Student: The target is 3-deoxy-manno-octulosonate cytidylyltransferase from Bacteroidota.

Target sequence: MIVNVQGDTPFIKKEPLARLIHAFEDSSVQVASLMQKISDPKLIQESSIVKVVTDLNNDALYFSRSVIPFQRDPSISTPTFEHIGVYAFRKKALLDFTTWPVSQLEATEKLEQLRYLEHGIKIRMVETDYSSVAIDTPEDLERAKILLANI

Starting minibinder: GLPFVVANLRSGSDGKTYATLIMYEEDEETGEEYLVIANLAIRVDKDGNVSVELEPYDYMSEERTESLRQKLLDYLSSN

Co-folded model of the target and the binder:
């Protein structure tokens, strides 16, 4: 079956999904998600754009609707990353999420992935280097339909 | 097993986990790849039993929907 949003163009491309799946070759990875550098500085300020910061292994340190990291020294070239709300899980990680109640940071930010961080479960972030369609909100779904309509 | 891929992970007040299932399938006759998008709801009860609900976005037959739902349930329920 083909799911086609206003044309023949696939909704989400195969390459970002393949990169996400390849992260699981590391047996320690239980949850992974996508991120992309934010090129337009106006988007950094948008609370609908979720920002993520990672450690040196690309495991998420935090997600926020606020601007993170705070750039105190403008001479430091620090990229800001947008979280793309596509996730891959091992079976147990997905089932654990389902059993856990909504957590405090999750409720505060309205960011479901924070439940993993509050349980000490790492989320491996995978950088995508081209435009891909993520579906985090109903607005994201509508934007994706427009982008895929014969363009 | 491959990892489970979803978008828009969220919890409902009914105790279910909701998400948008995203997967590429291959048409067995044409070899064409196509994107499956469906609303997914998962519950784990007090005894650890898994239930799966699947509601396709617009273009999947009831037969394909039930087949995929059962496959997901079998996967999530296996050890």
């Amino acid at each position: 079956m083909i799911v086609n949003v206003q044309g023949d163009t696939p909704f989400i491309k195969k390459e970002p999904l393949a990169r996400l799946i390849h992260a699981f070759e590391d047996s320690s990875v239980q949850v992974a998600s996508l991120m992309q550098k934010i090129s337009d500085p106006k988007l950094i300020q948008e609370s609908s754009i979720v920002k993520v910061v990672t450690d040196l292994n690309n495991d998420a340190l935090y997600f926020s609707r606020s601007v993170i990291p705070f750039q105190r020294d403008p001479s430091i070239s620090t990229p800001t990353f947008e979280h793309i709300g596509v996730y891959a899980f091992r079976k147990k990680a997905l089932l654990d999420f389902t059993t856990w109640p909504v957590s405090q940071l999750e409720a505060t930010e309205k960011l479901e992935q924070l439940r993993y961080l509050e349980h000490g479960i790492k989320i491996r972030m995978v950088e995508t280097d081209y435009s891909s369609v993520a579906i985090d909100t109903p607005e994201d779904l509508e934007r994706a339909k427009i982008l895929l309509a014969n363009i | 097993g491959l990892p489970f891929v979803v978008a828009n992970l969220r919890s409902g007040s009914d105790g279910k986990t909701y998400a948008t299932l995203i997967m590429y399938e291959e048409d067995e006759e044409t070899g064409e790849e196509y994107l499956v998008i469906a609303n997914l709801a998962i519950r784990v009860d007090k005894d650890g039993n898994v239930s799966v609900e699947l509601e396709p976005y617009d273009y999947m037959s009831e037969e394909r929907t039930e087949s995929l739902r059962q496959k997901l349930l079998d996967y999530l329920s296996s050890n």

All structures and shifts in binding here are computed predictions, unconfirmed by experiment.

What do N8L, I22M and V50L do to the binder?

Tutor: I22 rests on target I12, while N8 and V50 graze target G85 and L95. The mutant is a poorer predicted binder, so the start remains the parent. L8, M22 and L50 pack against target Q6, I12 and L95, respectively, which leaves the decline unexplained.

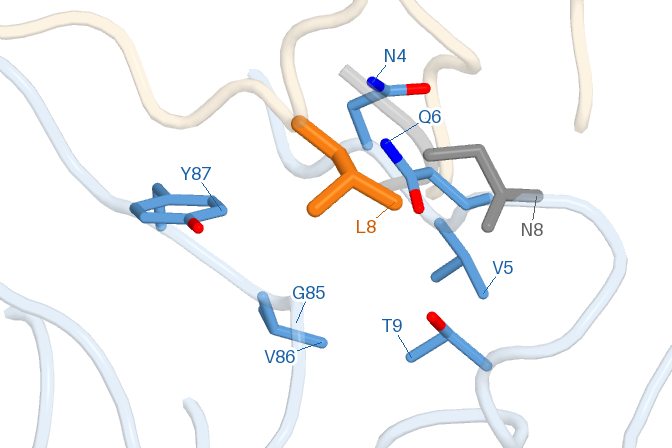
N8L near target Q6 and G85, with the old binder overlaid on the new pose, the old side chain gray, the new orange and target residues blue. Each close-up shows one of several predicted models, with close polar atoms joined by dashes; the text follows the consensus of the predictions, so the two can differ.

Student: What about V6I, N8D and T17Q?

Tutor: V6, near N8, pairs its backbone with target Y87, and T17 hydrogen-bonds to target T98. These substitutions are predicted to impair binding severely. No reliable pose emerges; perhaps the longer side chains crowd snug sites.

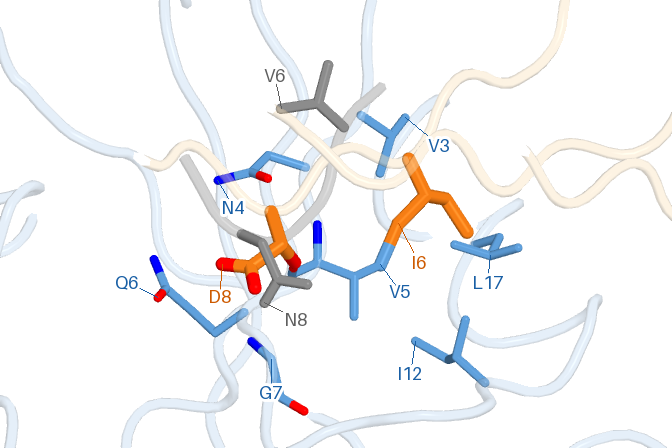
V6I and N8D near target N4, V5 and Q6.

Student: And F4W, A7M and L9Y?

Tutor: F4 touches target L94, A7 skims target V86, and L9 meets the target's aromatic Y87, F89 and F97. The set is predicted to be harmful. Those contacts survive, but V5 leaves target A88 and Y24 leaves target K14, suggesting that extra bulk disturbs packing elsewhere.

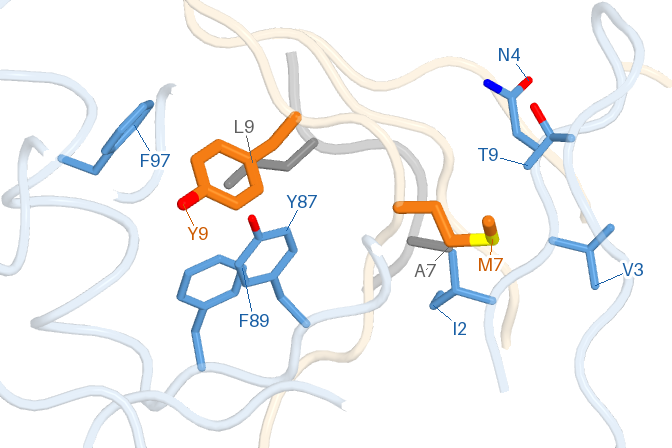
L9Y and A7M with target Y87, F89 and F97.

Student: How do P3Q, A7S and T20I fare?

Tutor: Loop residue P3 lies against target I21 and F24; in the strands, A7 makes slight contact and T20 nothing steady. This mutant is a better predicted binder and becomes the parent. Q3 keeps target I21, while S7 and I20 brush target P10. The binder shifts, losing F4's backbone bond to target F89 but packing V5 and V6 against target Y87. That reseating may explain the gain, though no substitution can be credited alone.

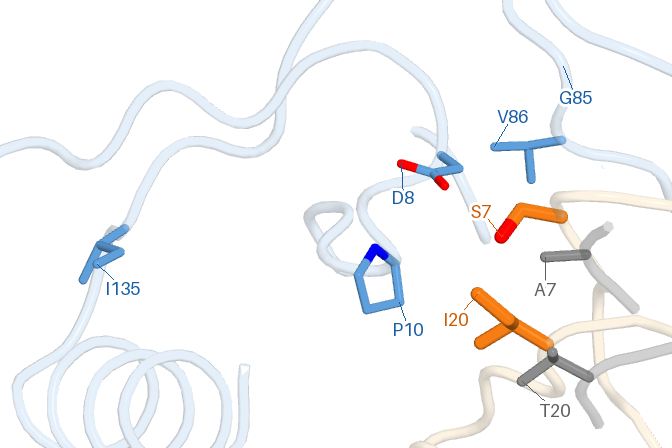
A7S and T20I near target P10, G85 and V86.

Student: What happens with V5I, R10S and Y34E?

Tutor: V5 sits among target L17, L20, V86 and Y87, R10 meets target E112, and Y34 has no steady partner. The changes are predicted to destabilize the complex greatly. I5 contacts target L17 and I21 in a shifted pose, so its added carbon may fit badly.

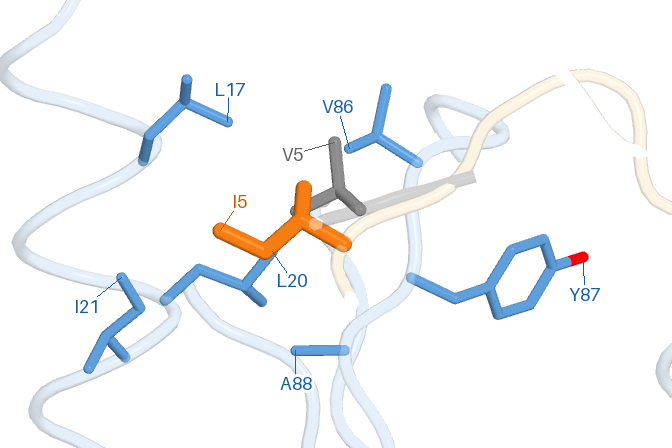
V5I among target L17, L20, I21 and V86.

Student: And F4P, I22V and Y75Q?

Tutor: F4 contacts target L94, I22 now meets target P10, and helix residue Y75 packs and hydrogen-bonds with target K91. By the model, binding is much less likely. P4 and Q75 hardly reach those partners, and V22 moves to target M1. Losing both rings plausibly removes important packing surface.

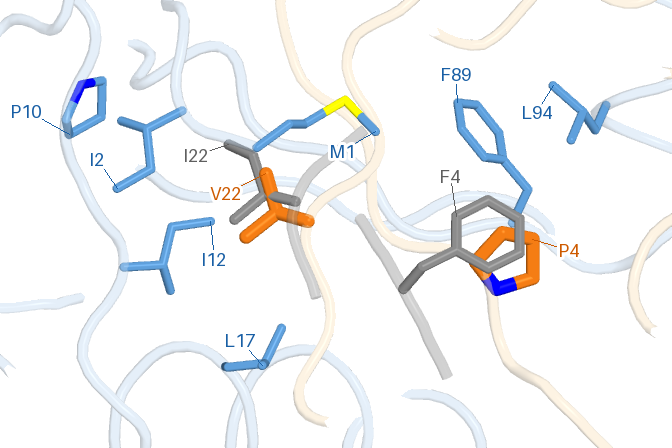
I22V and F4P with target M1, P10 and L94.

Student: What of Q3M, I22N and D58E?

Tutor: Q3 touches target I21 and I22 target P10; D58 has no regular contact. Together they are predicted to impair binding. N22 bonds to target I12's backbone and E58 forms a salt bridge with target K145, but V5 and V6 stop packing against target Y87. The polar gains may not repay the lost packing.

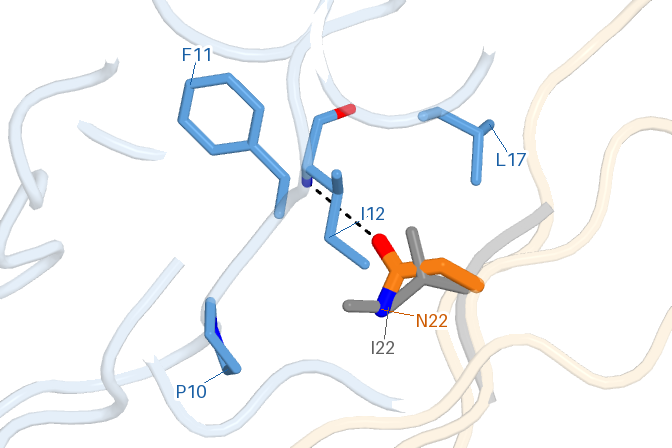
I22N beside target P10, F11 and I12.

Student: Suppose we take L35F, R43V and Y75R?

Tutor: L35 and R43 only skim target F11 and T98, whereas Y75 holds target K91. This is a far poorer predicted binder. The pose shifts, F35 makes only glancing contacts, and R75 scarcely reaches target K91, possibly because their positive charges repel.

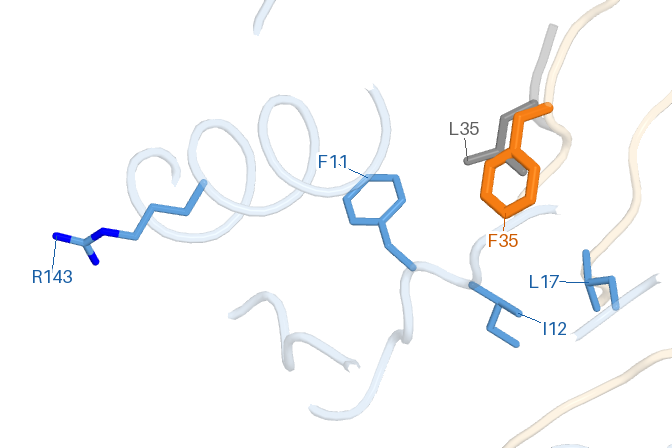
L35F near target F11, I12 and L17.

Student: How about I22V, E33L and I37Y?

Tutor: I22 and I37 lean on target P10, and E33 forms a salt bridge with target K14. The mutant is less likely to bind, by the model. Y37 bonds to target I12's backbone, but V22 packs loosely and L33 cannot pair charges, which may outweigh that gain.

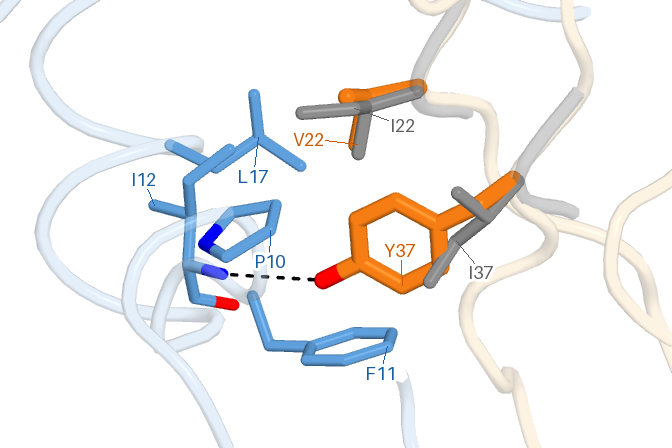
I37Y and I22V near target P10, F11 and I12, with the old binder overlaid on the new pose.

Student: And S7Y, T17H and V44S?

Tutor: S7 grazes target V86, while T17 and V44 both contact target T98. The combination is predicted to be very harmful. With no trustworthy pose, I can only suggest that the rings crowd the interface or serine gives up nonpolar packing.

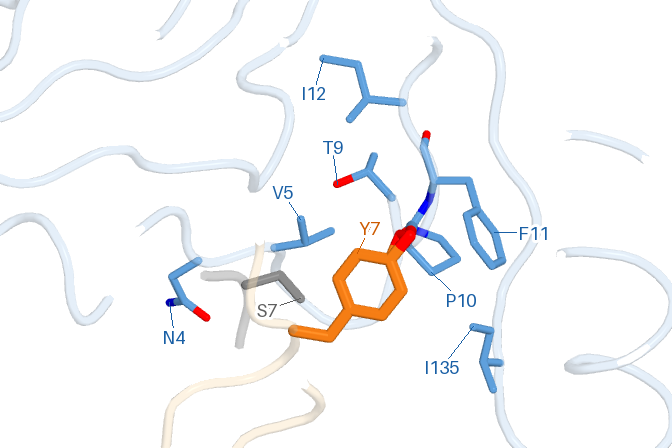
S7Y near target T9, P10 and F11.

Student: What do R10K, E33Q and Y34W do?

Tutor: R10 and E33 meet opposite charges, target E112 and K14, and Y34 lacks a steady partner. The substitutions are predicted to destabilize the complex. K10 keeps its contact and W34 gains target I2, V3 and N4, but Q33 offers only a hydrogen bond, again hinting that the salt bridge matters.

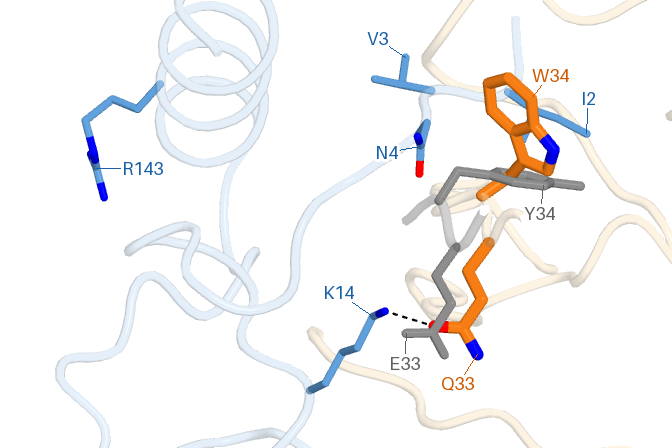
E33Q and Y34W with target I2, V3, N4 and K14.

Student: What about F4E, G15T and Y24W?

Tutor: F4 covers target L94, G15 brushes target T98, and Y24 lies along target K14 and L17. The model makes this mutant far less likely to bind and cannot place it confidently. A charge facing leucine, or an oversized ring, could be responsible.

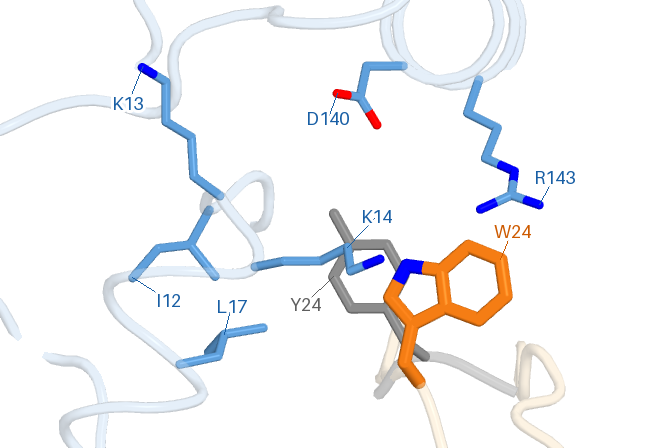
Y24W overlaid on the parent's pose, near target I12, K14 and L17.

Student: And S11P, Y57A and Y75I?

Tutor: S11 hydrogen-bonds to target R115, Y57 touches target L147, and Y75 holds target K91. These are predicted to impair binding sharply. No dependable pose results, but proline lacks serine's hydroxyl and both rings are gone, so several anchors may fail together.

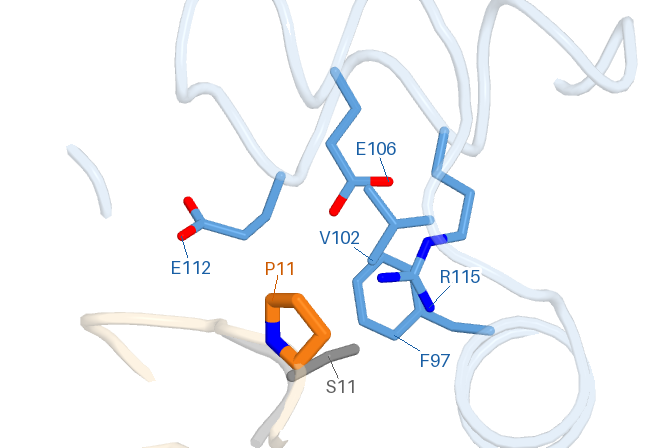
S11P near target E112 and R115.

Student: How do V5A, N8H and D58S fare?

Tutor: V5 packs among target L17, L20, V86 and Y87, N8 grazes target D8 and G85, and D58 has no stable partner. The trio is predicted to improve binding, making this the parent. A5 touches its neighbors only lightly, and H8 and S58 skim target D136 and L148. Elsewhere, Y24 gains a bond to target I12's backbone and Y59 reaches target A149. Alanine may let the binder settle, but its effect is not isolated.

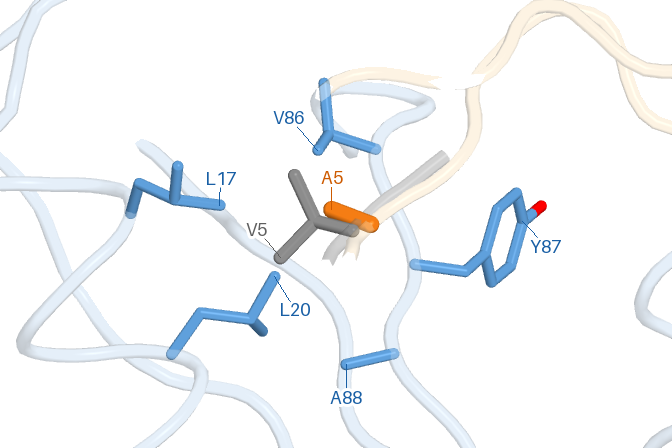
V5A among target L17, L20, V86 and Y87.

Student: What happens with Y24F, L35Q and V44W?

Tutor: Y24 has that bond, L35 contacts target V5 and I12, and V44 meets target L95, T98 and T99. The result is a poorer predicted binder. Q35 bonds to target I12's backbone, but F24, lacking a hydroxyl, does not. T17 also loses its bond to target T98, perhaps displaced by bulky W44.

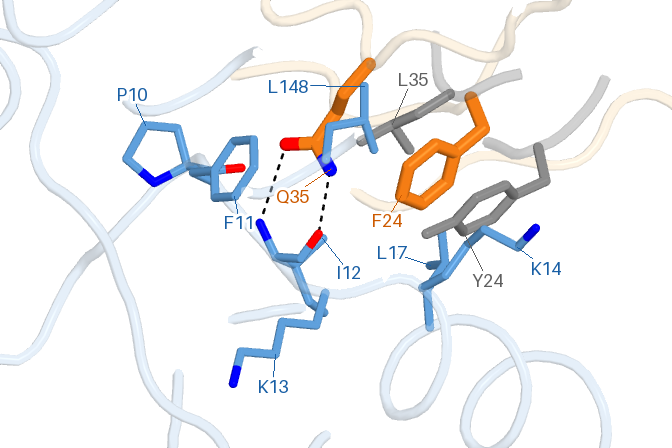
Y24F and L35Q near target F11, I12 and K14.

Student: And F4L, L9I and L35K?

Tutor: F4 rests on target L94, L9 on target F89 and F97, and L35 on target V5 and I12. This set is predicted to be harmful. L4 and I9 keep their partners and K35 bonds to target I12's backbone, but the pose shifts, costing Q3 its packing against target I21 and V6 against target Y87. Lysine may suit its nonpolar surroundings poorly.

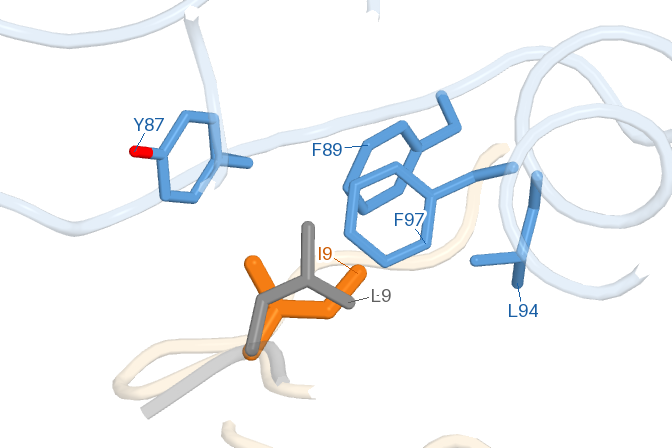
L9I beside target Y87, F89 and F97.

Student: What of T17K, E32M and Y57M?

Tutor: T17 contacts target F97 and T98, E32 brushes target N4, and Y57 lies against target L141 and K145. The changes are predicted to destabilize the complex markedly, leaving no credible pose. Lysine, like glutamine and histidine earlier, may be too large at position 17.

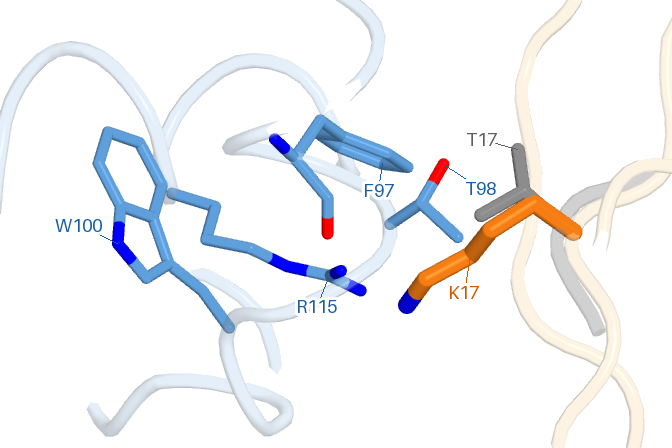
T17K overlaid on the parent's pose, near target F97, T98 and R115.

Student: Which design is best overall?

Tutor: The one carrying P3Q, V5A, A7S, N8H, T20I and D58S. It is a much better predicted binder than the start, with a confidently modelled interface.

Final sequence: GLQFAVSHLRSGSDGKTYAILIMYEEDEETGEEYLVIANLAIRVDKDGNVSVELEPYSYMSEERTESLRQKLLDYLSSN

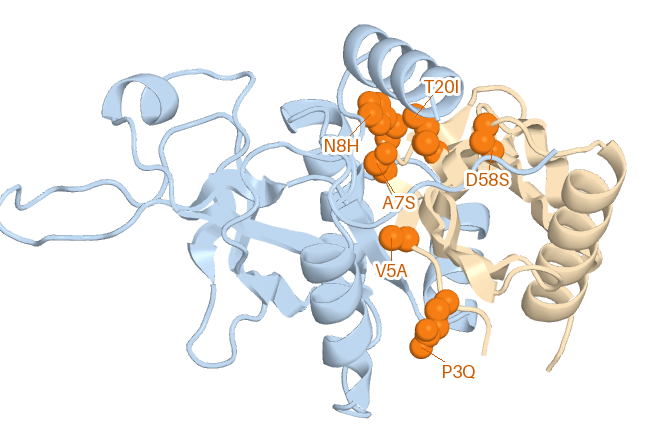
The final complex, with the target pale blue, the binder pale orange and side chains changed from the start as orange spheres.

Student: So what does this target want from a binder?

Tutor: Substitutions came in groups, so individual preferences are inferences. The predictions favor nonpolar packing: F4, V6 and L9 across target Y87, F89, L94 and F97; V44 beside target L95 and T98; and I22 and L35 against target I12. They also favor specific polar anchors: compact T17 at target T98, Y24's hydroxyl at target I12's backbone, acidic E33 at target K14, and Y75 along target K91.

They lean toward small side chains at binder positions 5 and 7, and away from enlarging T17, removing the ring of Y75 or neutralizing E33. Above all, they disfavor buying new contacts at the cost of established anchors.